# Nanobody variants against a Bacillus cereus group glycosyltransferase

The target is a glycosyltransferase family 2 protein from the Bacillus cereus group.

Target sequence: MDFMSIVIPLYNKEHYIKRAIKSILNQTIQNFEIIVIDDGSEDNGCNMVRSFQDPRIQLIQQKHSGVASARNRGIESARANIIAFLDADDEWRPTFLETICNLKKNILMVERMLQVMK

Starting nanobody, numbered sequentially along the chain: DVQLVESGGGVVQPGGSLRLSCVASGYISSDSGMGWYRQAPGKEREKVAHIFDNGSTNYADSAKGRFTISRDESKNTVYLQMNSLRPEDTAAYYCRAFEFYSGGDYWGQGTLVTVSS

Structure prediction before any mutation:
Amino acid sequence: MDFMSIVIPLYNKEHYIKRAIKSILNQTIQNFEIIVIDDGSEDNGCNMVRSFQDPRIQLIQQKHSGVASARNRGIESARANIIAFLDADDEWRPTFLETICNLKKNILMVERMLQVMK
Amino acid sequence: DVQLVESGGGVVQPGGSLRLSCVASGYISSDSGMGWYRQAPGKEREKVAHIFDNGSTNYADSAKGRFTISRDESKNTVYLQMNSLRPEDTAAYYCRAFEFYSGGDYWGQGTLVTVSS
Repeated sequence: MDFMSIVIPLYNKEHYIKRAIKSILNQTIQNFEIIVIDDGSEDNGCNMVRSFQDPRIQLIQQKHSGVASARNRGIESARANIIAFLDADDEWRPTFLETICNLKKNILMVERMLQVMK
Repeated sequence: DVQLVESGGGVVQPGGSLRLSCVASGYISSDSGMGWYRQAPGKEREKVAHIFDNGSTNYADSAKGRFTISRDESKNTVYLQMNSLRPEDTAAYYCRAFEFYSGGDYWGQGTLVTVSS
């Protein structure tokens, strides 16, 4: 069972961030963490993130430095070797993570002789 | 098995302070987080605060600025310092520990906090 880190860079997306997080919480795969990197939002987005009861959701705030900086901060904070990115204004279908895991298993079966690290 | 034991609850006047403690009896993994939840009579259990293995914290709006979660170096004990207490903080307070990799999810039995004159 693969553990995944899901990174959401957040900047002034108060109207969308709840939808993005809910789409992850509704996944058929549940073995994950959610790392929201607030890139200096001035709206109510951080409070929307804080309203979730799920302990797998972590909010990390930084001074506004751009989406690439926020993504890098998320990678540095991630526990998992598998890191997926979701934009704060997007959402995933319920089977998105399951599909990724199944594709990874098929790739590993084919590449078994290539010596996969980790 | 991990067992969580809360302590520090009691009766306090409005404006007062309490410090809750929660001790894990057993091993929780180093990737774990710990937190506090509360349930007032007739209400659903709600998050108060979480602290993660990297020290970052997450507070409910009702707790922000008044409550402080902290965790000792052994990571077996979590604290909730509650200042400026109000009658609406009256609740049973529950400790929670969760392990990210294993999915372990543990709850304490709760400690009662009553804020009244």

Every structure here, and every gain, loss or tie in binding, is a computational estimate rather than a measurement.

## S56G

The starting design is the first baseline. Its S56, in CDR2, hydrogen-bonds to Q58 on a strand of the target, and this swap replaces it with glycine.

The S56G variant, set against the baseline, is predicted to be a weaker binder. It has no reliable docked position, so its contacts cannot be read. Glycine probably gives up the bond to Q58 while offering nothing in return, and it may also loosen the loop.

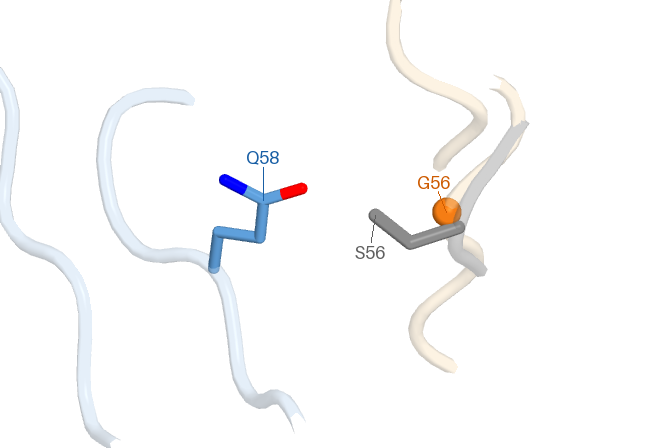
S56G laid onto the baseline's pose beside target Q58, with the old side chain in gray, the new residue in orange and the target's residues in blue. In every panel, a dashed line is a polar contact in that particular model; the text counts only contacts that most of the models share.

## D53S

The binder's D53, also in CDR2, forms a salt bridge with R79 in a target loop. Serine is shorter and uncharged.

D53S likely makes the nanobody a looser binder than the baseline. The modelled complex is too uncertain to show where the serine lands. A hydroxyl can hydrogen-bond but cannot balance an arginine's charge, so losing the salt bridge is the plausible cause.

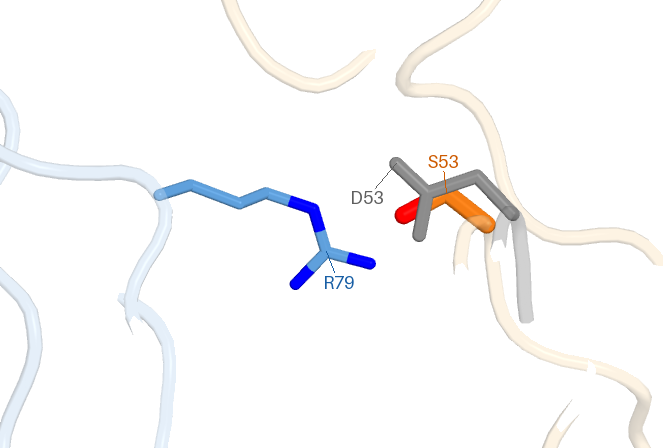
D53S laid onto the baseline's pose, with target R79.

## S56A

This swap returns to binder S56 and its hydrogen bond to target Q58. Alanine removes the hydroxyl and keeps a methyl group.

Introduced into the baseline, S56A produces a predicted loss in binding. Again, no dependable arrangement of the two proteins emerges. A lone methyl is probably too small to make up for the bond it gives away.

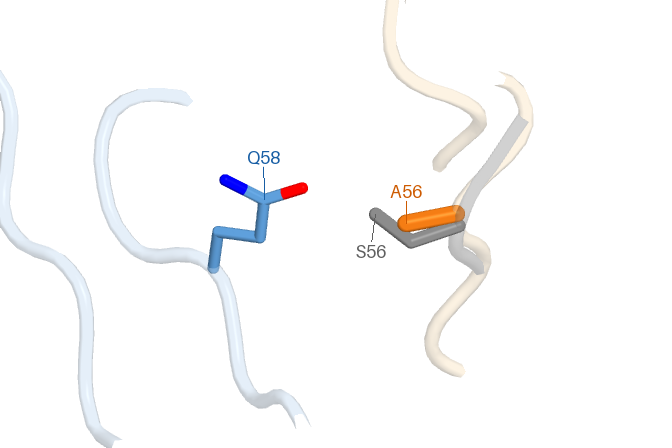
S56A laid onto the baseline's pose, with target Q58.

## F98L

In CDR3, the binder's F98 rests against P55, a proline in a target loop. Leucine keeps the position hydrophobic but has no ring.

If F98L is applied to the baseline, binding is expected to go down. The variant's placement on the target is uncertain. Proline rings stack well on flat aromatic faces, and a smaller, branched side chain may cover P55 less well.

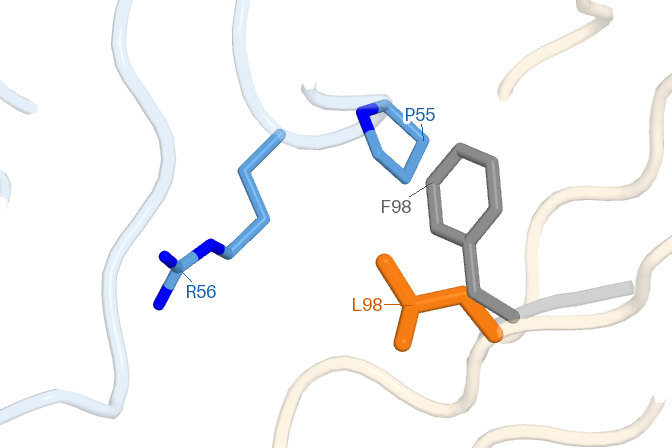
F98L with target P55 and R56.

## N54S

The binder's N54, in CDR2, shares target Q58 with binder S56, hydrogen-bonding to the same glutamine. Serine puts a shorter polar group in place of its amide.

With N54S on the binder, computed binding is down against the baseline. The prediction does not settle on a binding mode. Serine may lack the reach or the geometry to meet Q58 as asparagine does.

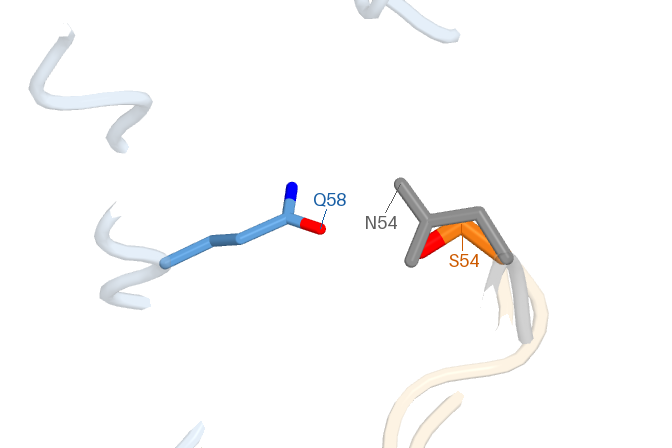
N54S laid onto the baseline's pose, with target Q58.

## H50L

The binder's H50, at the start of CDR2, lies against target P55. Leucine trades its flat, polar ring for a branched hydrocarbon.

The H50L variant is modelled as a weaker binder than the baseline. No trustworthy contacts come out of its structure. The compact imidazole may suit the proline and the polar loop around it in a way that hydrophobicity alone cannot match.

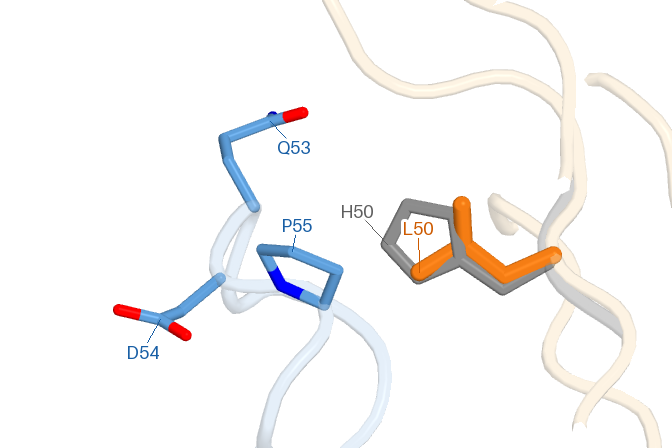
H50L laid onto the baseline's pose, with target Q53, D54 and P55.

## N54Y

Here binder N54, which hydrogen-bonds to target Q58, becomes tyrosine, a large aromatic residue with a hydroxyl at its tip.

N54Y likely leaves the nanobody bound more loosely than the baseline. Where the variant sits remains unresolved. With both a shorter and a longer polar residue predicted to lose, the position seems to depend on an amide at the right distance from Q58.

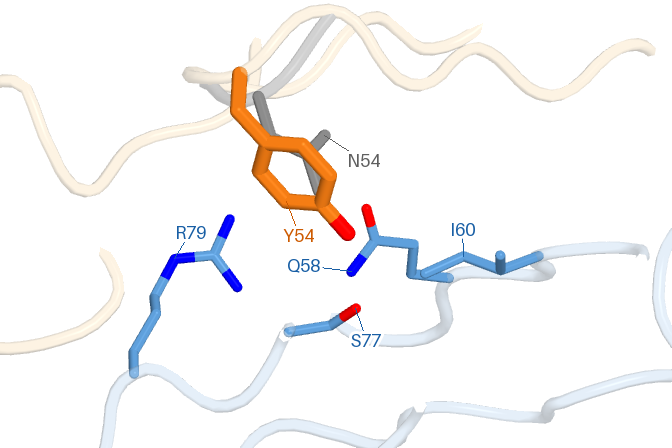
N54Y laid onto the baseline's pose, with target Q58, I60, S77 and R79.

## F98I

Binder F98, in contact with target P55, now becomes isoleucine, which branches closer to the backbone than leucine does.

Introduced into the baseline, F98I produces a computed drop in binding, and the complex cannot be placed with confidence. Both aliphatic replacements fare worse, which suggests that the aromatic face of F98 matters beyond its hydrophobicity.

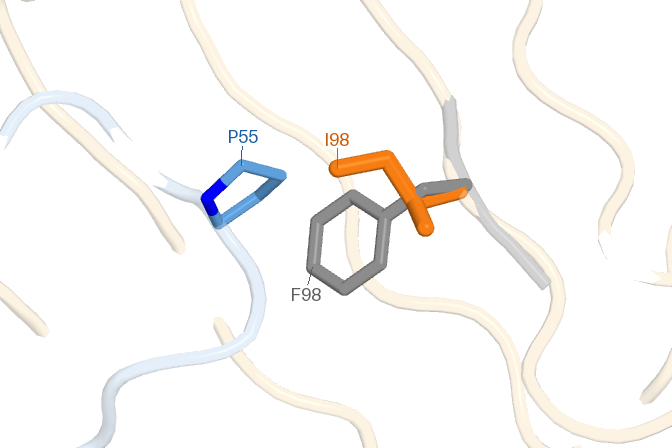
F98I laid onto the baseline's pose, with target P55.

## H50R

This swap replaces binder H50, on target P55, with a long, flexible, positively charged arginine.

If H50R is applied, binding is predicted to fall below the baseline. The model offers no firm pose to inspect. Although the target's acidic D54 is next to the proline, any attraction to it apparently fails to compensate for losing a compact ring on P55.

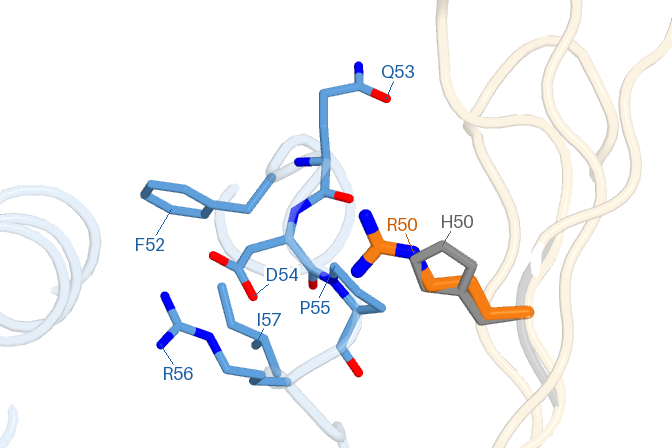
H50R laid onto the baseline's pose, with the target stretch from F52 to I57, including P55.

## Y101R

The binder's Y101, in CDR3, leans on target F3 and R79 and hydrogen-bonds to the backbone of R79. Arginine exchanges its ring for a long chain with a charged tip.

With Y101R on the binder, predicted binding is sharply up, and this variant becomes the baseline. R101 keeps the contact with F3 and the hydrogen bond to the R79 backbone. It no longer packs against R79, and binder F100 loses its contact with target R56.

These changes do not explain so large a gain. Arginine is a good donor to backbone carbonyls and may form the retained bond more favorably, but that is conjecture.

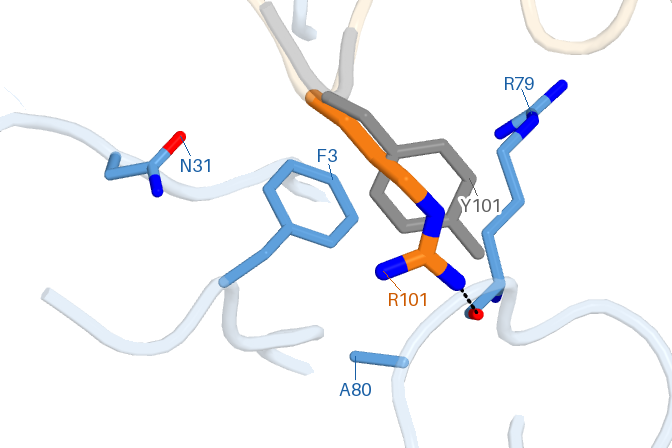
Y101R with target F3, N31, R79 and A80.

## S56V

On the baseline carrying R101, binder S56 still hydrogen-bonds to target Q58. Valine replaces it with a branched, nonpolar side chain.

The S56V variant is predicted to be a much stronger binder than the baseline, and it is carried forward. V56 packs against target Q58 and I60. Nearby, binder N58 gains both a hydrogen bond to the backbone of target L59 and contact with that residue.

The serine's hydrogen bond therefore appears replaceable, provided something takes over. Valine probably has the bulk to reach the hydrophobic I60 and seat CDR2 along the strand, which glycine and alanine lack. Those two were tried before Y101R, so the comparison is not exact.

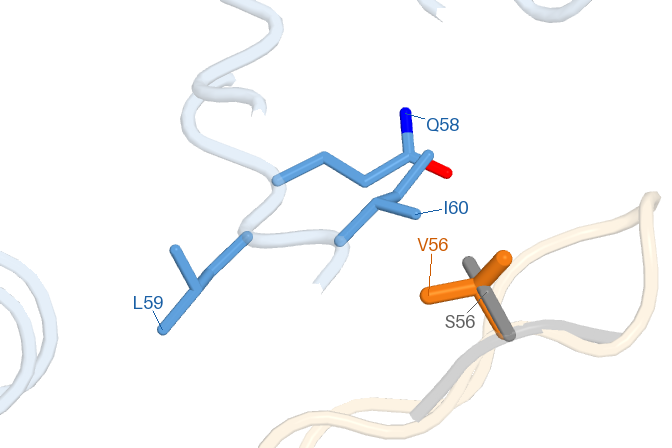
S56V with target Q58, L59 and I60.

## R96F

The baseline now holds R101 and V56. Its R96, in CDR3, touches target P55 alongside binder H50 and F98, and this swap makes it phenylalanine.

R96F likely makes the nanobody a far looser binder than the baseline. The prediction no longer finds a convincing way to dock it. Another rigid ring may crowd a site where a flexible arginine can bend around the proline. The charge could also matter, and this variant cannot separate the two effects.

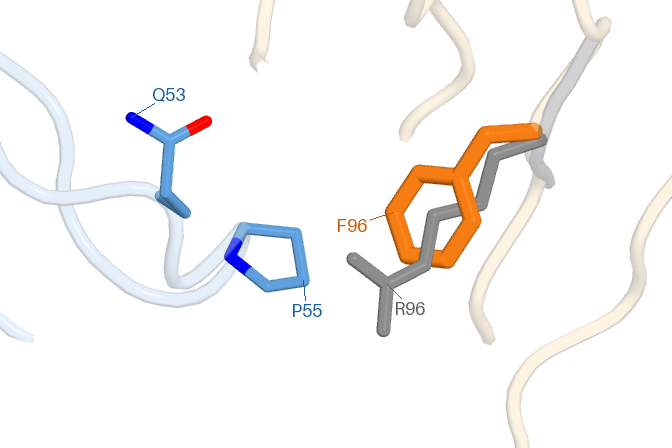
R96F laid onto the baseline's pose, with target Q53 and P55.

## H50Y

Binder H50, against target P55, becomes tyrosine, which keeps a flat ring but enlarges it and adds a hydroxyl.

Introduced into the baseline, H50Y produces a large predicted loss in binding. Its bound geometry is unreliable, so no particular clash can be blamed. Taken with leucine and arginine, the result suggests a close fit to histidine's size and shape, where aromatic character is not enough.

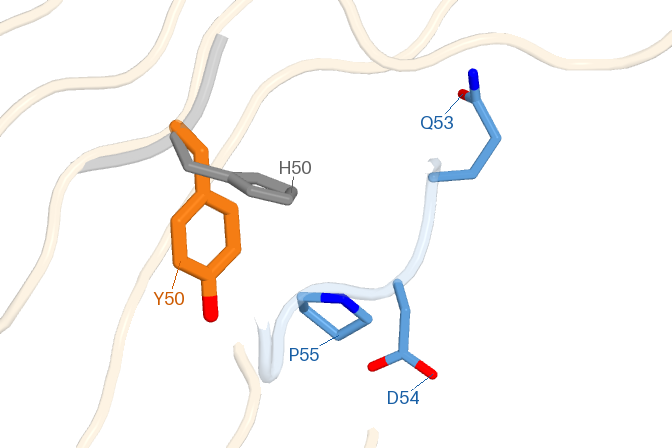
H50Y laid onto the baseline's pose, with target Q53, D54 and P55.

## D31R

The binder's D31, in CDR1, only grazes target R79. Arginine reverses its charge and lengthens its reach.

If D31R is applied, binding is expected to stay about flat, so the baseline keeps D31. R31 packs against R79 and hydrogen-bonds to its backbone, while binder K47 gains contact with target Q53. These additions may be offset by placing a positive charge, instead of a negative one, beside R79. More contact does not necessarily bring a predicted gain.

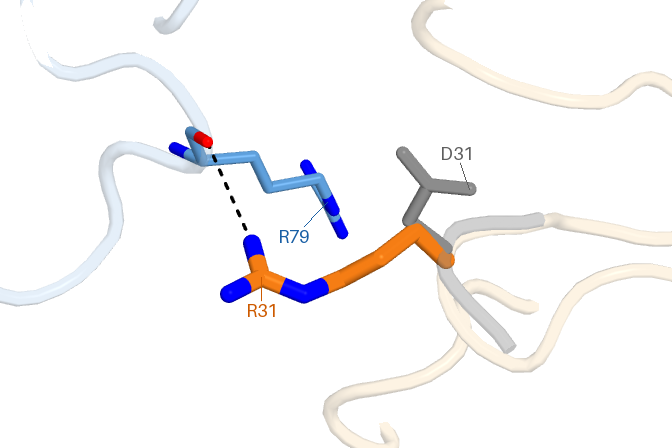
D31R with target R79.

## G33A

The binder's G33, in CDR1, has no consistent contact with the target. Alanine adds a methyl group.

With G33A on the binder, computed binding is up, and the swap joins the baseline. A33 just brushes target P55, and binder F98 gains contact with target R56. The direct contact is slight, so the benefit may come from filling a small gap or steadying the backbone in a way that helps F98 settle.

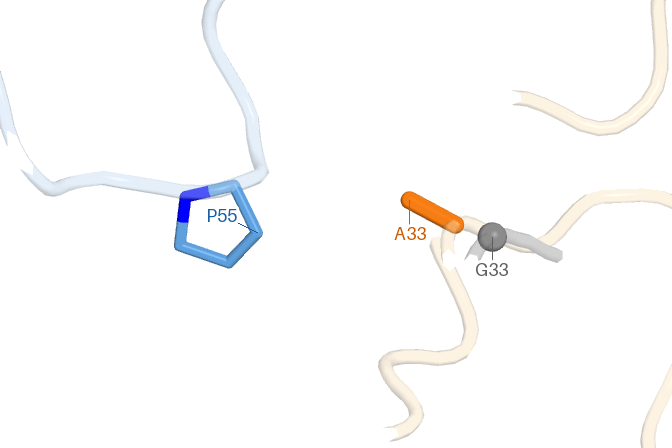
G33A with target P55.

## D53N

On the baseline with A33, V56 and R101, binder D53 keeps its salt bridge to target R79. Asparagine nearly preserves its shape but removes the charge.

The D53N variant is predicted to be a far weaker binder, and the baseline stands. N53 makes no lasting contact with the target. The losses spread: binder D31 and F100 come away from target R79, and binder V56 from target Q58. As with serine, the missing charge is the likely cause, and the salt bridge seems to hold neighboring contacts in place.

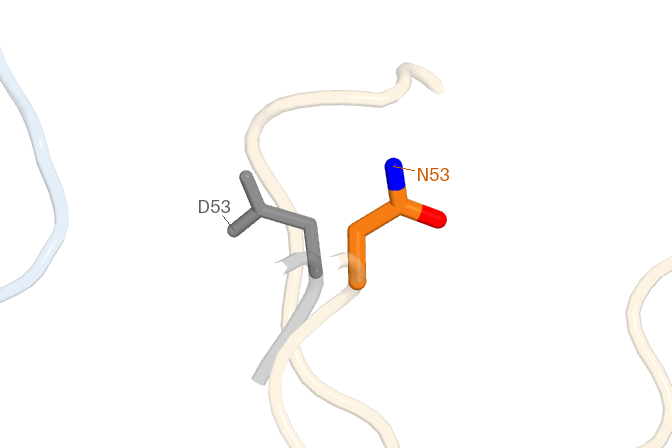
D53N with the baseline binder laid onto the variant's pose, where no target residue is close enough to be drawn.

## The resulting design

The best design combines G33A, S56V and Y101R. It is predicted to bind far better than the starting nanobody, and its interface is modelled with confidence.

Final sequence: DVQLVESGGGVVQPGGSLRLSCVASGYISSDSAMGWYRQAPGKEREKVAHIFDNGVTNYADSAKGRFTISRDESKNTVYLQMNSLRPEDTAAYYCRAFEFRSGGDYWGQGTLVTVSS

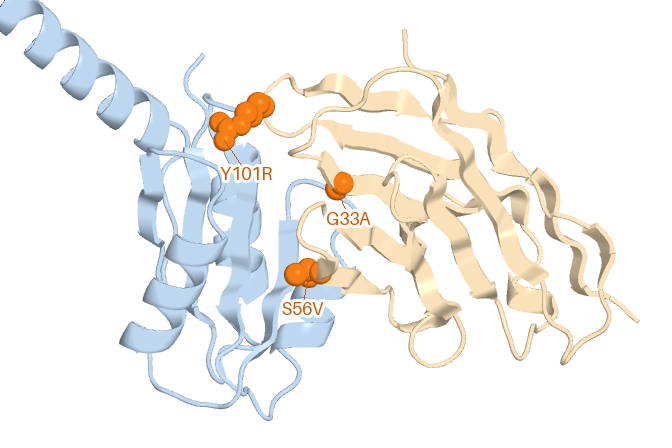
The whole final complex, with the target in pale blue, the binder in pale orange and the side chains that differ from the start as orange spheres.

## What the predictions favor on this target

Around target P55, the predictions favor a closely fitted cluster of binder residues: histidine at 50, arginine at 96, phenylalanine at 98 and a small alanine at 33. They disfavor leucine, arginine or tyrosine at 50, phenylalanine at 96, and leucine or isoleucine at 98.

Along the target strand from I57 to I60, they favor the binder's asparagine at 54 for its hydrogen bond to Q58, and a branched hydrophobic valine at 56 to reach I60. Serine or tyrosine at 54 and glycine or alanine at 56 are best avoided.

At target R79, they favor a negative charge at binder position 53, where neither neutral replacement holds up. Arginine is strongly preferred to tyrosine at binder position 101, touching target F3 and bonding to the R79 backbone. Binder position 31 accepts aspartate or arginine about equally.

Other modelled contacts are untested by swaps. Binder Y37 and K47 bond to the target's backbone around Q53, binder F52 and N58 lie along the strand, and binder F100 covers target F3, E33, R56 and R79. Binder K64 sits near the like-charged target R50, and whether relieving that pairing would help remains open.